The target is the RNA chaperone Hfq from Chromobacterium.

Target sequence: MQNHTQAGQHRFKGHDAVLARAQDAKKEIALRLMDGTYVSGVIVARDRYTISLRAPSKGVWIYYKSAICGFSVAE

Starting nanobody (VHH), numbered sequentially along the chain: QVQLVESGGGSVQAGGSLRLSCAASGQISSFRVVGWFRQAPGKEREGVAALNTKDGKTYYADSVKGRFTVSLDNAKNTVYLQMNSLKPEDTALYYCAATRFDFGEPLPPNGYAYWGQGTQVTVSA

Here is the predicted structure of the unmutated complex.
């Protein structure tokens, strides 16, 4: 709730739209975690609090969004 | 389902040469960076060399500069590690790894999602 500003209307959050398109296209993404490390994989699920990635050598891991500093989508 | 398979390991006397190969089951050019790593018994895995597939830039650990060369053969879908002037301290299990991302620091292993099973290199005095 506090993440949503009261100053004006948000049409949508651009980062979520990017994640949705990456998931739909099955594109690999990289997450930068709060400890400075990176993990990557294809999004297999996401919800309000989490992103689940399938990695080629590691299987499926569920990451809490609160542990993520940012993300990038593979070209 | 891209898989990486290393080959070319073996035993060689100090001063000798070996060429390692890393073959990809898919297009190797779909990765942004391909790296070579090694792990000796009782030691942590360390980056040896890496190649950015888009601009051809190469990176080397200080311990191997001038002796090792990483290269890409797109036609064979293979990345090579030419190892010259080998020393006993180069003895290790050598791994190929790849990522679709450029994290700016390609020698640390933490950014790589695709790994081979490794090929043993043994250098005797």
């Amino acid at each position: 709730m506090q993440n949503h500003t009261q100053a004006g209307q948000h049409r949508f959050k651009g980062h979520d739209a990017v994640l949705a398109r990456a998931q739909d296209a099955k594109k690999e993404i990289a997450l930068r975690l709060m400890d400075g490390t990176y993990v990557s994989g294809v999004i297999v699920a996401r919800d309000r609090y989490t992103i689940s990635l399938r990695a080629p050598s590691k299987g499926v891991w569920i990451y809490y969004k609160s542990a993520i500093c940012g993300f990038s989508v593979a070209e | 389902q891209v898989q990486l398979v290393e080959s070319g390991g073996g035993s060689v006397q100090a001063g000798g040469s070996l060429r390692l190969s890393c073959a990809a089951s898919g297009q190797i050019s779909s990765f942004r960076v391909v790296g070579w790593f090694r792990q000796a018994p009782g030691k942590e895995r360390e980056g040896v060399a890496a190649l950015n597939t888009k601009d051809g830039k190469t990176y080397y650990a200080d311990s191997v500069k001038g002796r090792f060369t990483v290269s890409l053969d797109n036609a064979k879908n293979t990345v090579y590690l030419q190892m010259n002037s080998l020393k006993p301290e180069d003895t290790a299990l050598y791994y190929c790894a790849a990522t679709r991302f450029d994290f700016g620091e390609p020698l640390p292993p933490n950014g790589y999602a695709y790994w081979g099973q490794g090929t043993q290199v043994t250098v005797s005095a």

Every structure and outcome here comes from computer prediction, and none has been confirmed by experiment.

Q: How would you describe the predicted impact on binding of phenylalanine in place of the binder's Asn110?

A: Negligible, most likely. In the starting design, this residue of the binder's CDR3 loop only grazes the target's Thr37 and Tyr38, so there may be little to lose by replacing it. The variant cannot be placed reliably on the target, which leaves the ring's contacts unknown. The starting design remains the reference, the best design so far, on which the next step builds.

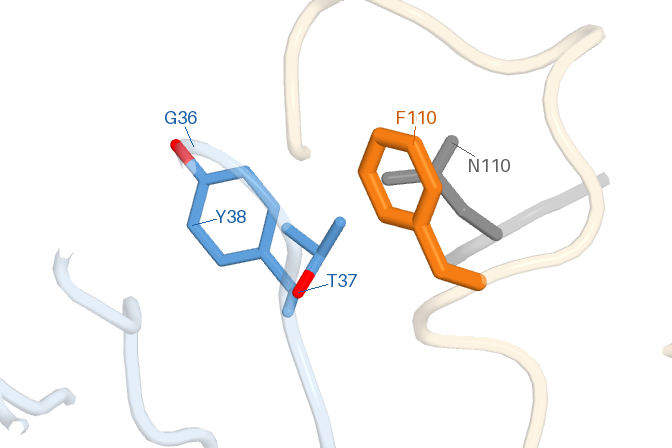
Phenylalanine in place of Asn110 near the target's Thr37 and Tyr38, with the old side chain gray, the new one orange and target residues blue. Dashes in these pictures mark polar contacts in a single prediction; only those that persist from model to model count as bonds in the text.

Q: Give a verdict on serine in place of the binder's Arg100: is predicted binding tighter, looser or the same?

A: Tighter. Arg100, in CDR3, lies against the target's Glu28 and Ala74 and forms a salt bridge with Glu28. Serine gives up the bridge but hydrogen-bonds to Glu28, including through the backbone.

The rest of the loop adjusts too. The binder's Thr99 gains a hydrogen bond to Glu28, and its Asn110 and Gly111 gain backbone hydrogen bonds to the target's Ser40. Meanwhile the binder's Phe101 loses touch with Ser40, and its Ala113 and Tyr114 lose their hydrogen bonds to the target's Ser57 and Glu28, respectively. Removing the long arginine may let the loop settle into a fit worth more than the salt bridge. This variant becomes the reference.

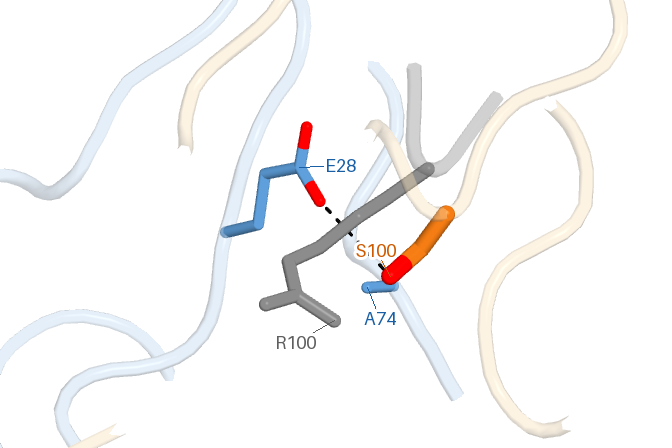
Serine in place of Arg100, with the target's Glu28 and Ala74.

Q: In which direction does predicted binding move with isoleucine in place of the binder's Phe103, leucine in place of Asn110 and glycine in place of Ala113?

A: Downward: it is expected to deteriorate. In the reference, Phe103 rests on the target's Ala30 and Tyr38, Asn110 pairs backbone to backbone with Ser40, and Ala113 sits against Glu28 and Ser40. The variant has no dependable modelled position. Losing a flat ring or a methyl group could weaken packing, and glycine could loosen the loop, but the blame cannot be assigned to any single swap. None is kept.

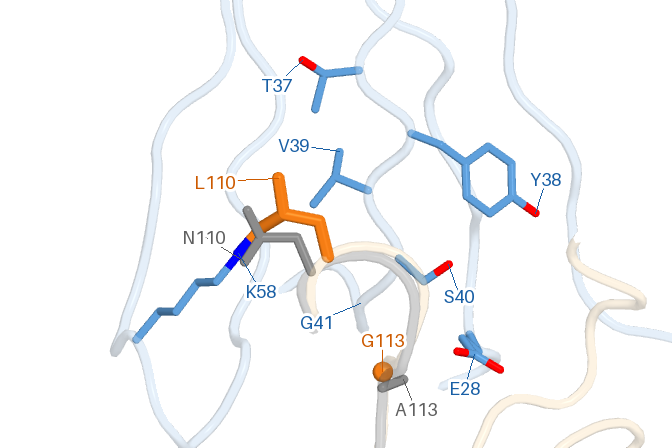
Glycine in place of Ala113 and leucine in place of Asn110, with target residues including Glu28, Tyr38 and Ser40.

Q: Could you check whether phenylalanine in place of the binder's Asn110, now alongside Ser100, gives a better predicted binder than the reference?

A: No, it is predicted to be a poorer one. Asn110 now has a backbone hydrogen bond to the target's Ser40, which it lacked when the same swap made little difference. The variant's placement is uncertain, and since phenylalanine could in principle make that bond too, the contacts do not explain the drop. A swap's effect can depend on the loop around it. The reference stands.

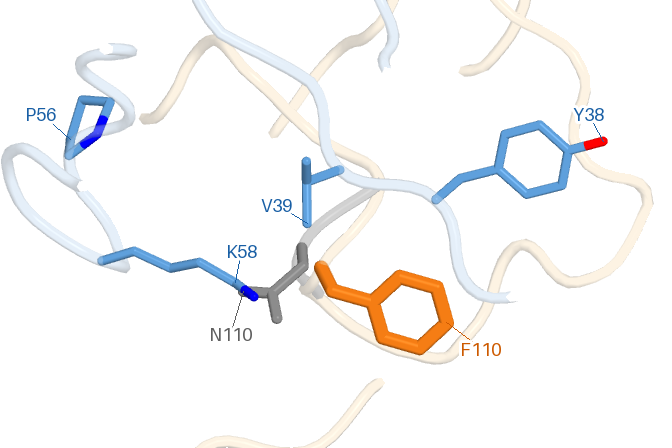
Phenylalanine in place of Asn110, with the target's Tyr38, Val39, Pro56 and Lys58.

Q: Identify the impact on predicted binding strength of glutamate in place of the binder's Ser100, serine in place of Phe101 and phenylalanine in place of Pro109.

A: Predicted strength decreases sharply. In the reference, Ser100 hydrogen-bonds to the target's Glu28, and Pro109 just brushes Pro56. Phe101 covers a largely nonpolar patch formed by the target's Glu28, Ile29, Ala30, Ser72, Val73 and Ala74.

No trustworthy arrangement emerges for the variant. The new glutamate might repel Glu28, and serine would probably leave much of the patch bare, but this step cannot separate the swaps. All are dropped.

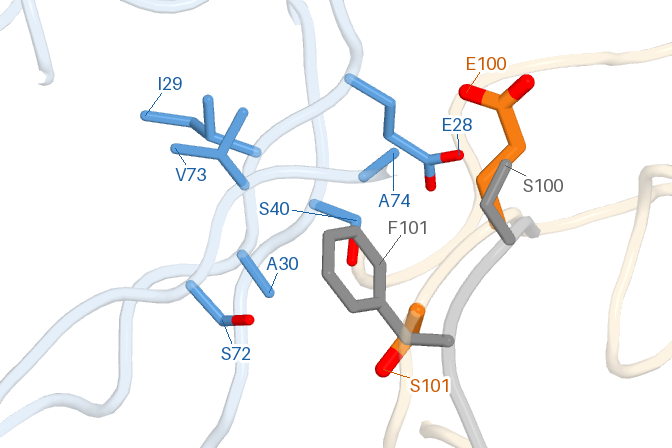
Serine in place of Phe101 and glutamate in place of Ser100, laid onto the earlier design's pose near the target's Glu28, Ala30 and Val73.

Q: Does valine in place of the binder's Ala113 make it less effective at binding in the prediction?

A: Yes, it is predicted to be far less effective. The methyl group of this CDR3 alanine tucks against the target's Glu28 and Ser40. With valine, the binder cannot be positioned with any certainty. A plausible reading is that a branched side chain needs more room than this spot offers. Alanine stays.

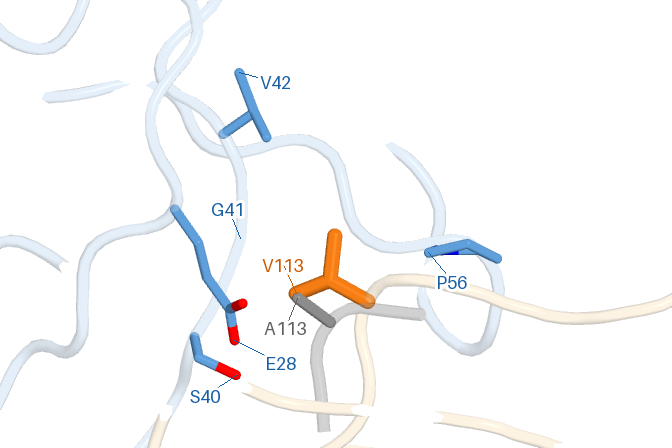
Valine in place of Ala113, with target residues including Glu28, Ser40 and Gly41.

Q: How would you describe the predicted impact of tyrosine in place of the binder's Phe101?

A: Strongly negative, most likely. Phe101 lies across the patch around the target's Ile29, Ala30 and Val73, whereas the tyrosine variant finds no reliable fit. The only addition is a hydroxyl, which suggests that the site lacks either room or a hydrogen-bonding partner for it. The reference is unchanged.

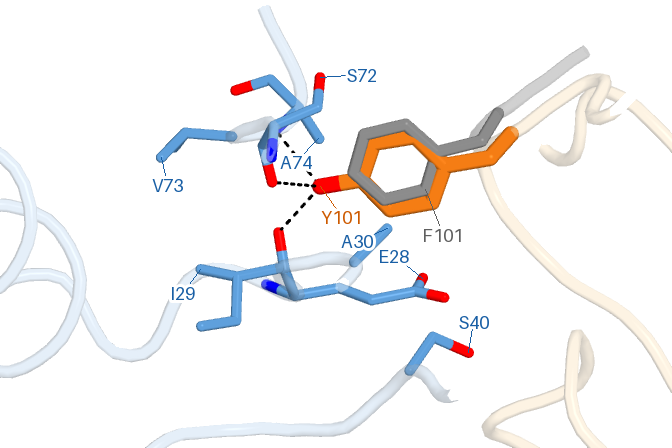
Tyrosine in place of Phe101, with target residues including Ile29, Ala30, Ser72 and Val73.

Q: What is the verdict on glutamine in place of the binder's Gly111: tighter, looser or the same predicted binding?

A: Tighter. Both residues make a backbone hydrogen bond to the target's Ser40, and glutamine adds no new contact, so the contacts alone do not account for the gain. Glycine is unusually flexible, and replacing it may steady CDR3 in its bound shape. Gln111 is carried into the new reference.

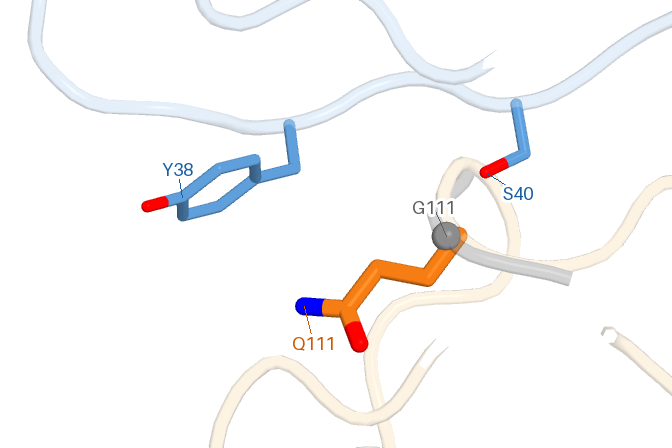
Glutamine in place of Gly111, with the target's Tyr38 and Ser40.

Q: Which way does predicted binding go with methionine in place of the binder's Pro109, tyrosine in place of Asn110 and phenylalanine in place of Tyr114?

A: Upward: it is expected to improve. Pro109 has no consistent target contact in the reference, while methionine lightly touches the target's Pro56. Asn110 lies against the target's Val39 and Lys58 and hydrogen-bonds to Lys58. Tyrosine gives up Lys58, rests on Tyr38 and Val39, and keeps the backbone pairing with Ser40.

At position 114, phenylalanine retains the contact with the target's Glu28 and also reaches Val42. The binder's framework residue Trp115 loses its contact with the target's Ser57. Broader nonpolar packing may explain the gain, though no swap can be credited alone. All three enter the reference.

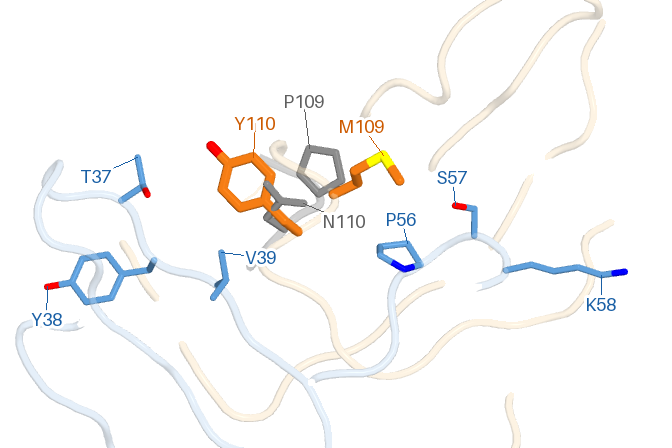
Tyrosine in place of Asn110 and methionine in place of Pro109, with target residues including Tyr38, Val39, Pro56 and Lys58.

Q: Would you check whether arginine in place of the binder's Phe101 gives a better predicted binder than the reference?

A: No, it is predicted to be much poorer. Phe101 still covers the same patch, and the arginine variant has no well-defined position on the target. Although the target's acidic Glu28 is close by, a flexible, charged side chain is probably a poor match for Ile29, Ala30 and Val73. Phenylalanine is retained.

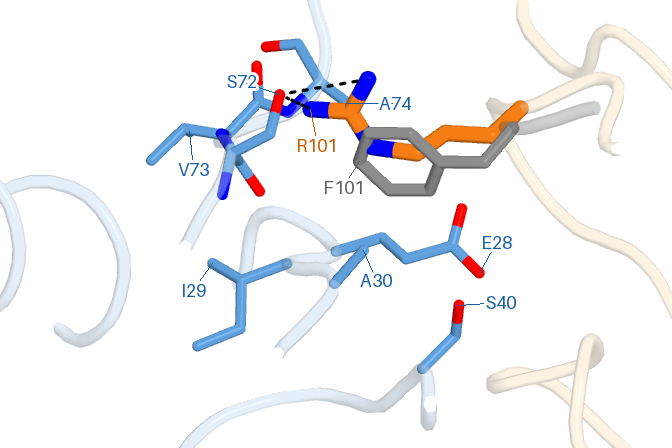
Arginine in place of Phe101, with target residues including Glu28, Ile29, Ala30 and Val73.

Q: What impact does histidine in place of the binder's Ser100 have on predicted binding strength?

A: Predicted strength increases. Histidine preserves serine's hydrogen bonding to the target's Glu28, including the backbone bond, and also leans against Ala74. It thus seems to combine the polar fit of serine with a packing contact that arginine once made. The His100 variant becomes the reference.

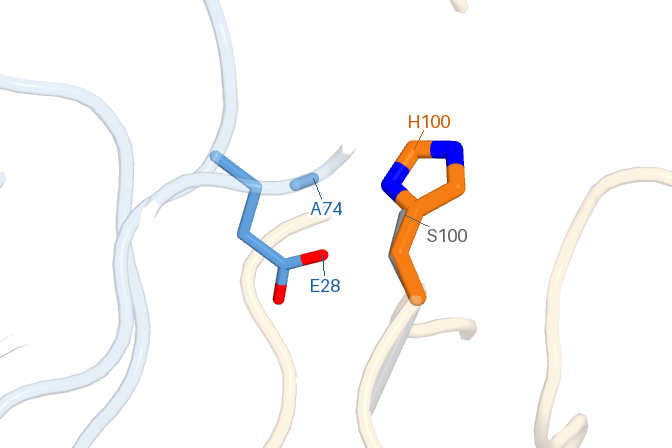
Histidine in place of Ser100, with the target's Glu28 and Ala74.

Q: Does tyrosine in place of the binder's Phe103 render it less effective at binding, as modelled?

A: Yes, far less effective in the model. Tyrosine keeps this CDR3 position's contacts with the target's Ala30 and Tyr38 and even adds a hydrogen bond to Ser40, so the contacts do not explain the loss. Perhaps accommodating the hydroxyl costs more than its bond returns. An extra hydrogen bond is no guarantee of a better design, and the swap is discarded.

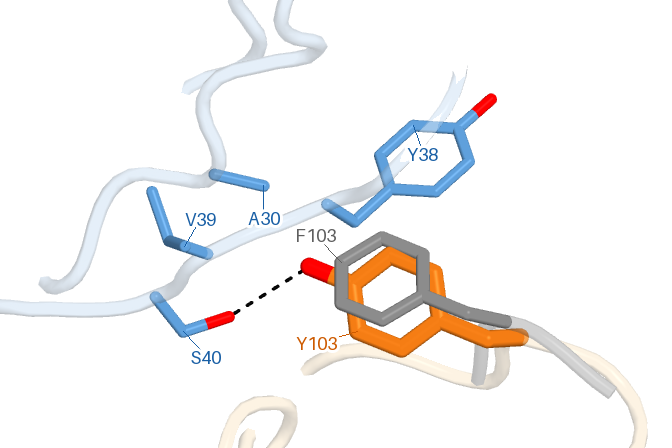
Tyrosine in place of Phe103, with the target's Ala30, Tyr38, Val39 and Ser40.

Q: How would you describe the predicted effect on binding of histidine in place of the binder's Phe101?

A: Strongly negative, most likely. Histidine still touches the target's Glu28, Ala30 and Ala74, but loses Ile29, Ser72 and Val73. Elsewhere, the binder's Tyr110 gains contact with the target's Lys58, while its Phe114 loses Val42. The smaller, more polar ring appears unable to fill the patch as phenylalanine does. The reference holds.

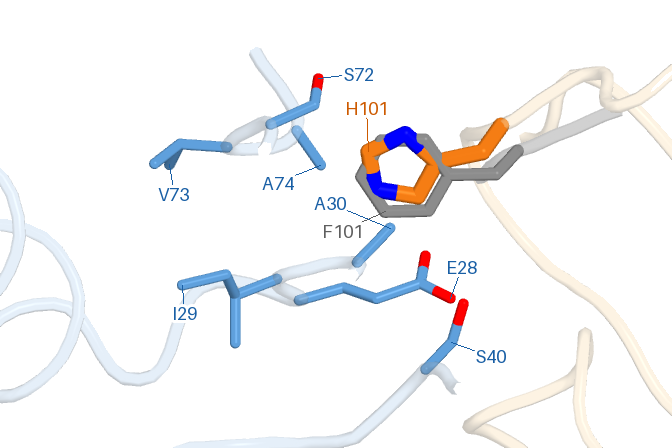
Histidine in place of Phe101, with target residues including Glu28, Ile29, Ala30, Val73 and Ala74.

Q: Give a verdict on leucine in place of the binder's Phe103: tighter, looser or the same predicted binding?

A: Much looser. Leucine meets the same target residues, Ala30 and Tyr38, so the contacts again leave the result unexplained. Taken with the tyrosine swap, this suggests that the site favors a flat, wholly nonpolar ring, and that hydrophobicity alone is not enough. Phe103 stays.

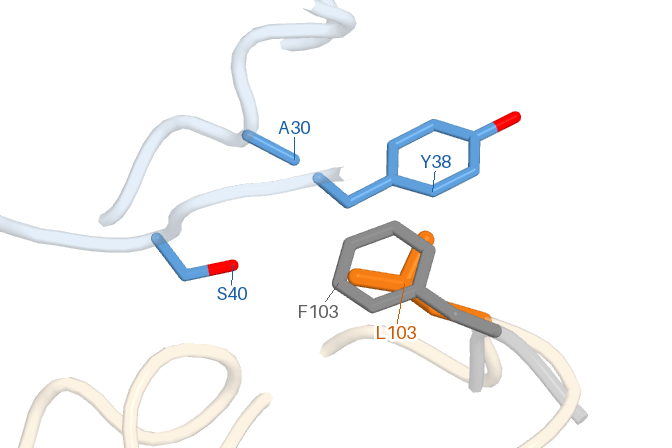
Leucine in place of Phe103, with the target's Ala30, Tyr38 and Ser40.

Q: For glutamine in place of the binder's Phe114, what is the direction of any change in predicted binding?

A: Steeply downward: it is expected to deteriorate greatly. Phe114, at the end of CDR3, lies against the target's Glu28 and Val42, and the glutamine variant cannot be placed with assurance. Both tyrosine and phenylalanine have served here, so the broad aromatic surface is probably what glutamine lacks. The swap is not kept.

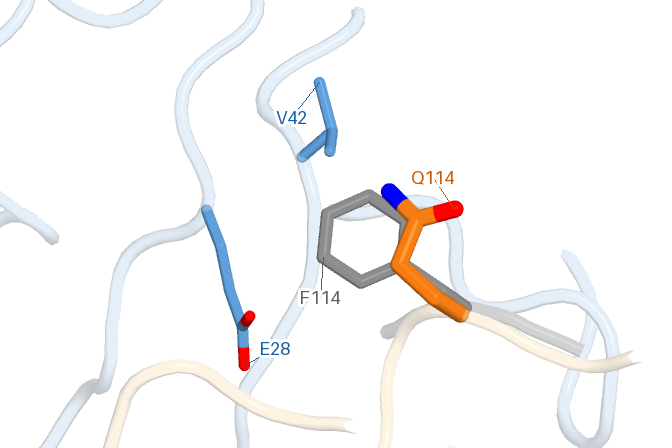
Glutamine in place of Phe114, with the target's Glu28 and Val42.

Q: Please check aspartate in place of the binder's Phe101: is this version a better predicted binder than the reference?

A: No, it is predicted to be far poorer. Phenylalanine spans the target's patch from Glu28 to Ala74, while the aspartate variant yields no credible placement. A short, acidic side chain would probably leave the nonpolar surface uncovered and bring like charge close to Glu28. The reference is retained.

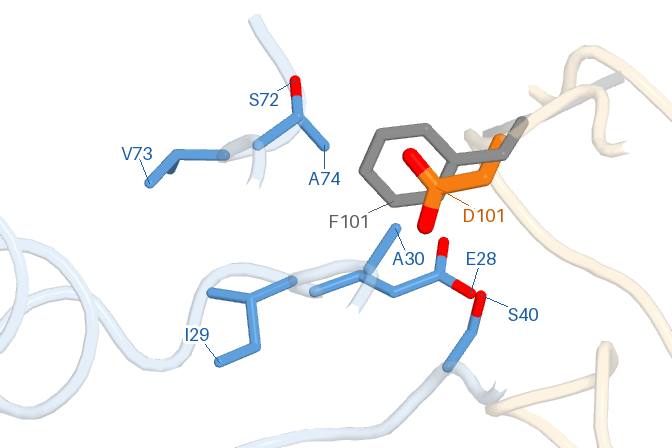
Aspartate in place of Phe101, laid onto the earlier design's pose near the target's Glu28, Ile29, Ala30 and Val73.

The best design overall carries His100, Met109, Tyr110, Gln111 and Phe114. It is predicted to bind far better than the starting nanobody, and its interface is modelled with confidence.

Final sequence: QVQLVESGGGSVQAGGSLRLSCAASGQISSFRVVGWFRQAPGKEREGVAALNTKDGKTYYADSVKGRFTVSLDNAKNTVYLQMNSLKPEDTALYYCAATHFDFGEPLPMYQYAFWGQGTQVTVSA

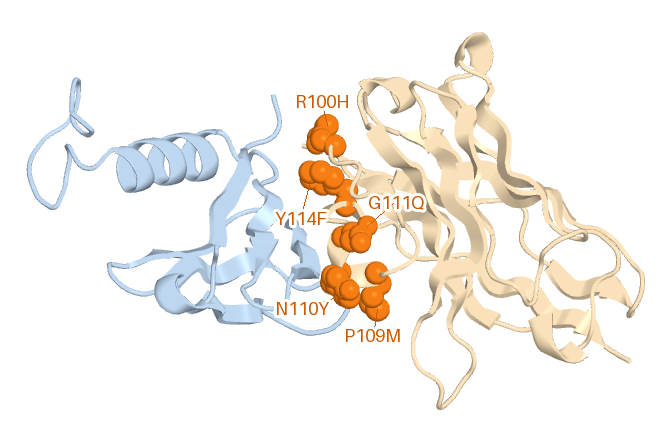
The whole final complex, with the target pale blue, the binder pale orange and the side chains that differ from the start shown as orange spheres.

The predictions favor a binder whose CDR3 lays aromatic rings on the target's strands and holds them there with hydrogen bonds. They favor phenylalanine at binder position 101, over the target's Ile29, Ala30 and Val73, and at 103, against Ala30 and Tyr38. Position 114 suits an aromatic ring beside the target's Glu28 and Val42, and 113 suits a small alanine against Glu28 and Gly41.

For polar contacts, the predictions favor hydrogen bonding to the target's Glu28 from the binder's Thr99 and His100 over the original arginine salt bridge. They also favor backbone bonds from positions 110 and 111 to the target's Ser40, with glutamine preferred to glycine at 111. Met109 against the target's Pro56 and Tyr110 against Tyr38 and Val39 are supported only as a set with Phe114.

The swaps to avoid, by these predictions, are polar or charged residues at 101, even tyrosine's added hydroxyl at either 101 or 103, leucine at 103, branched bulk at 113 and glutamine in place of the ring at 114.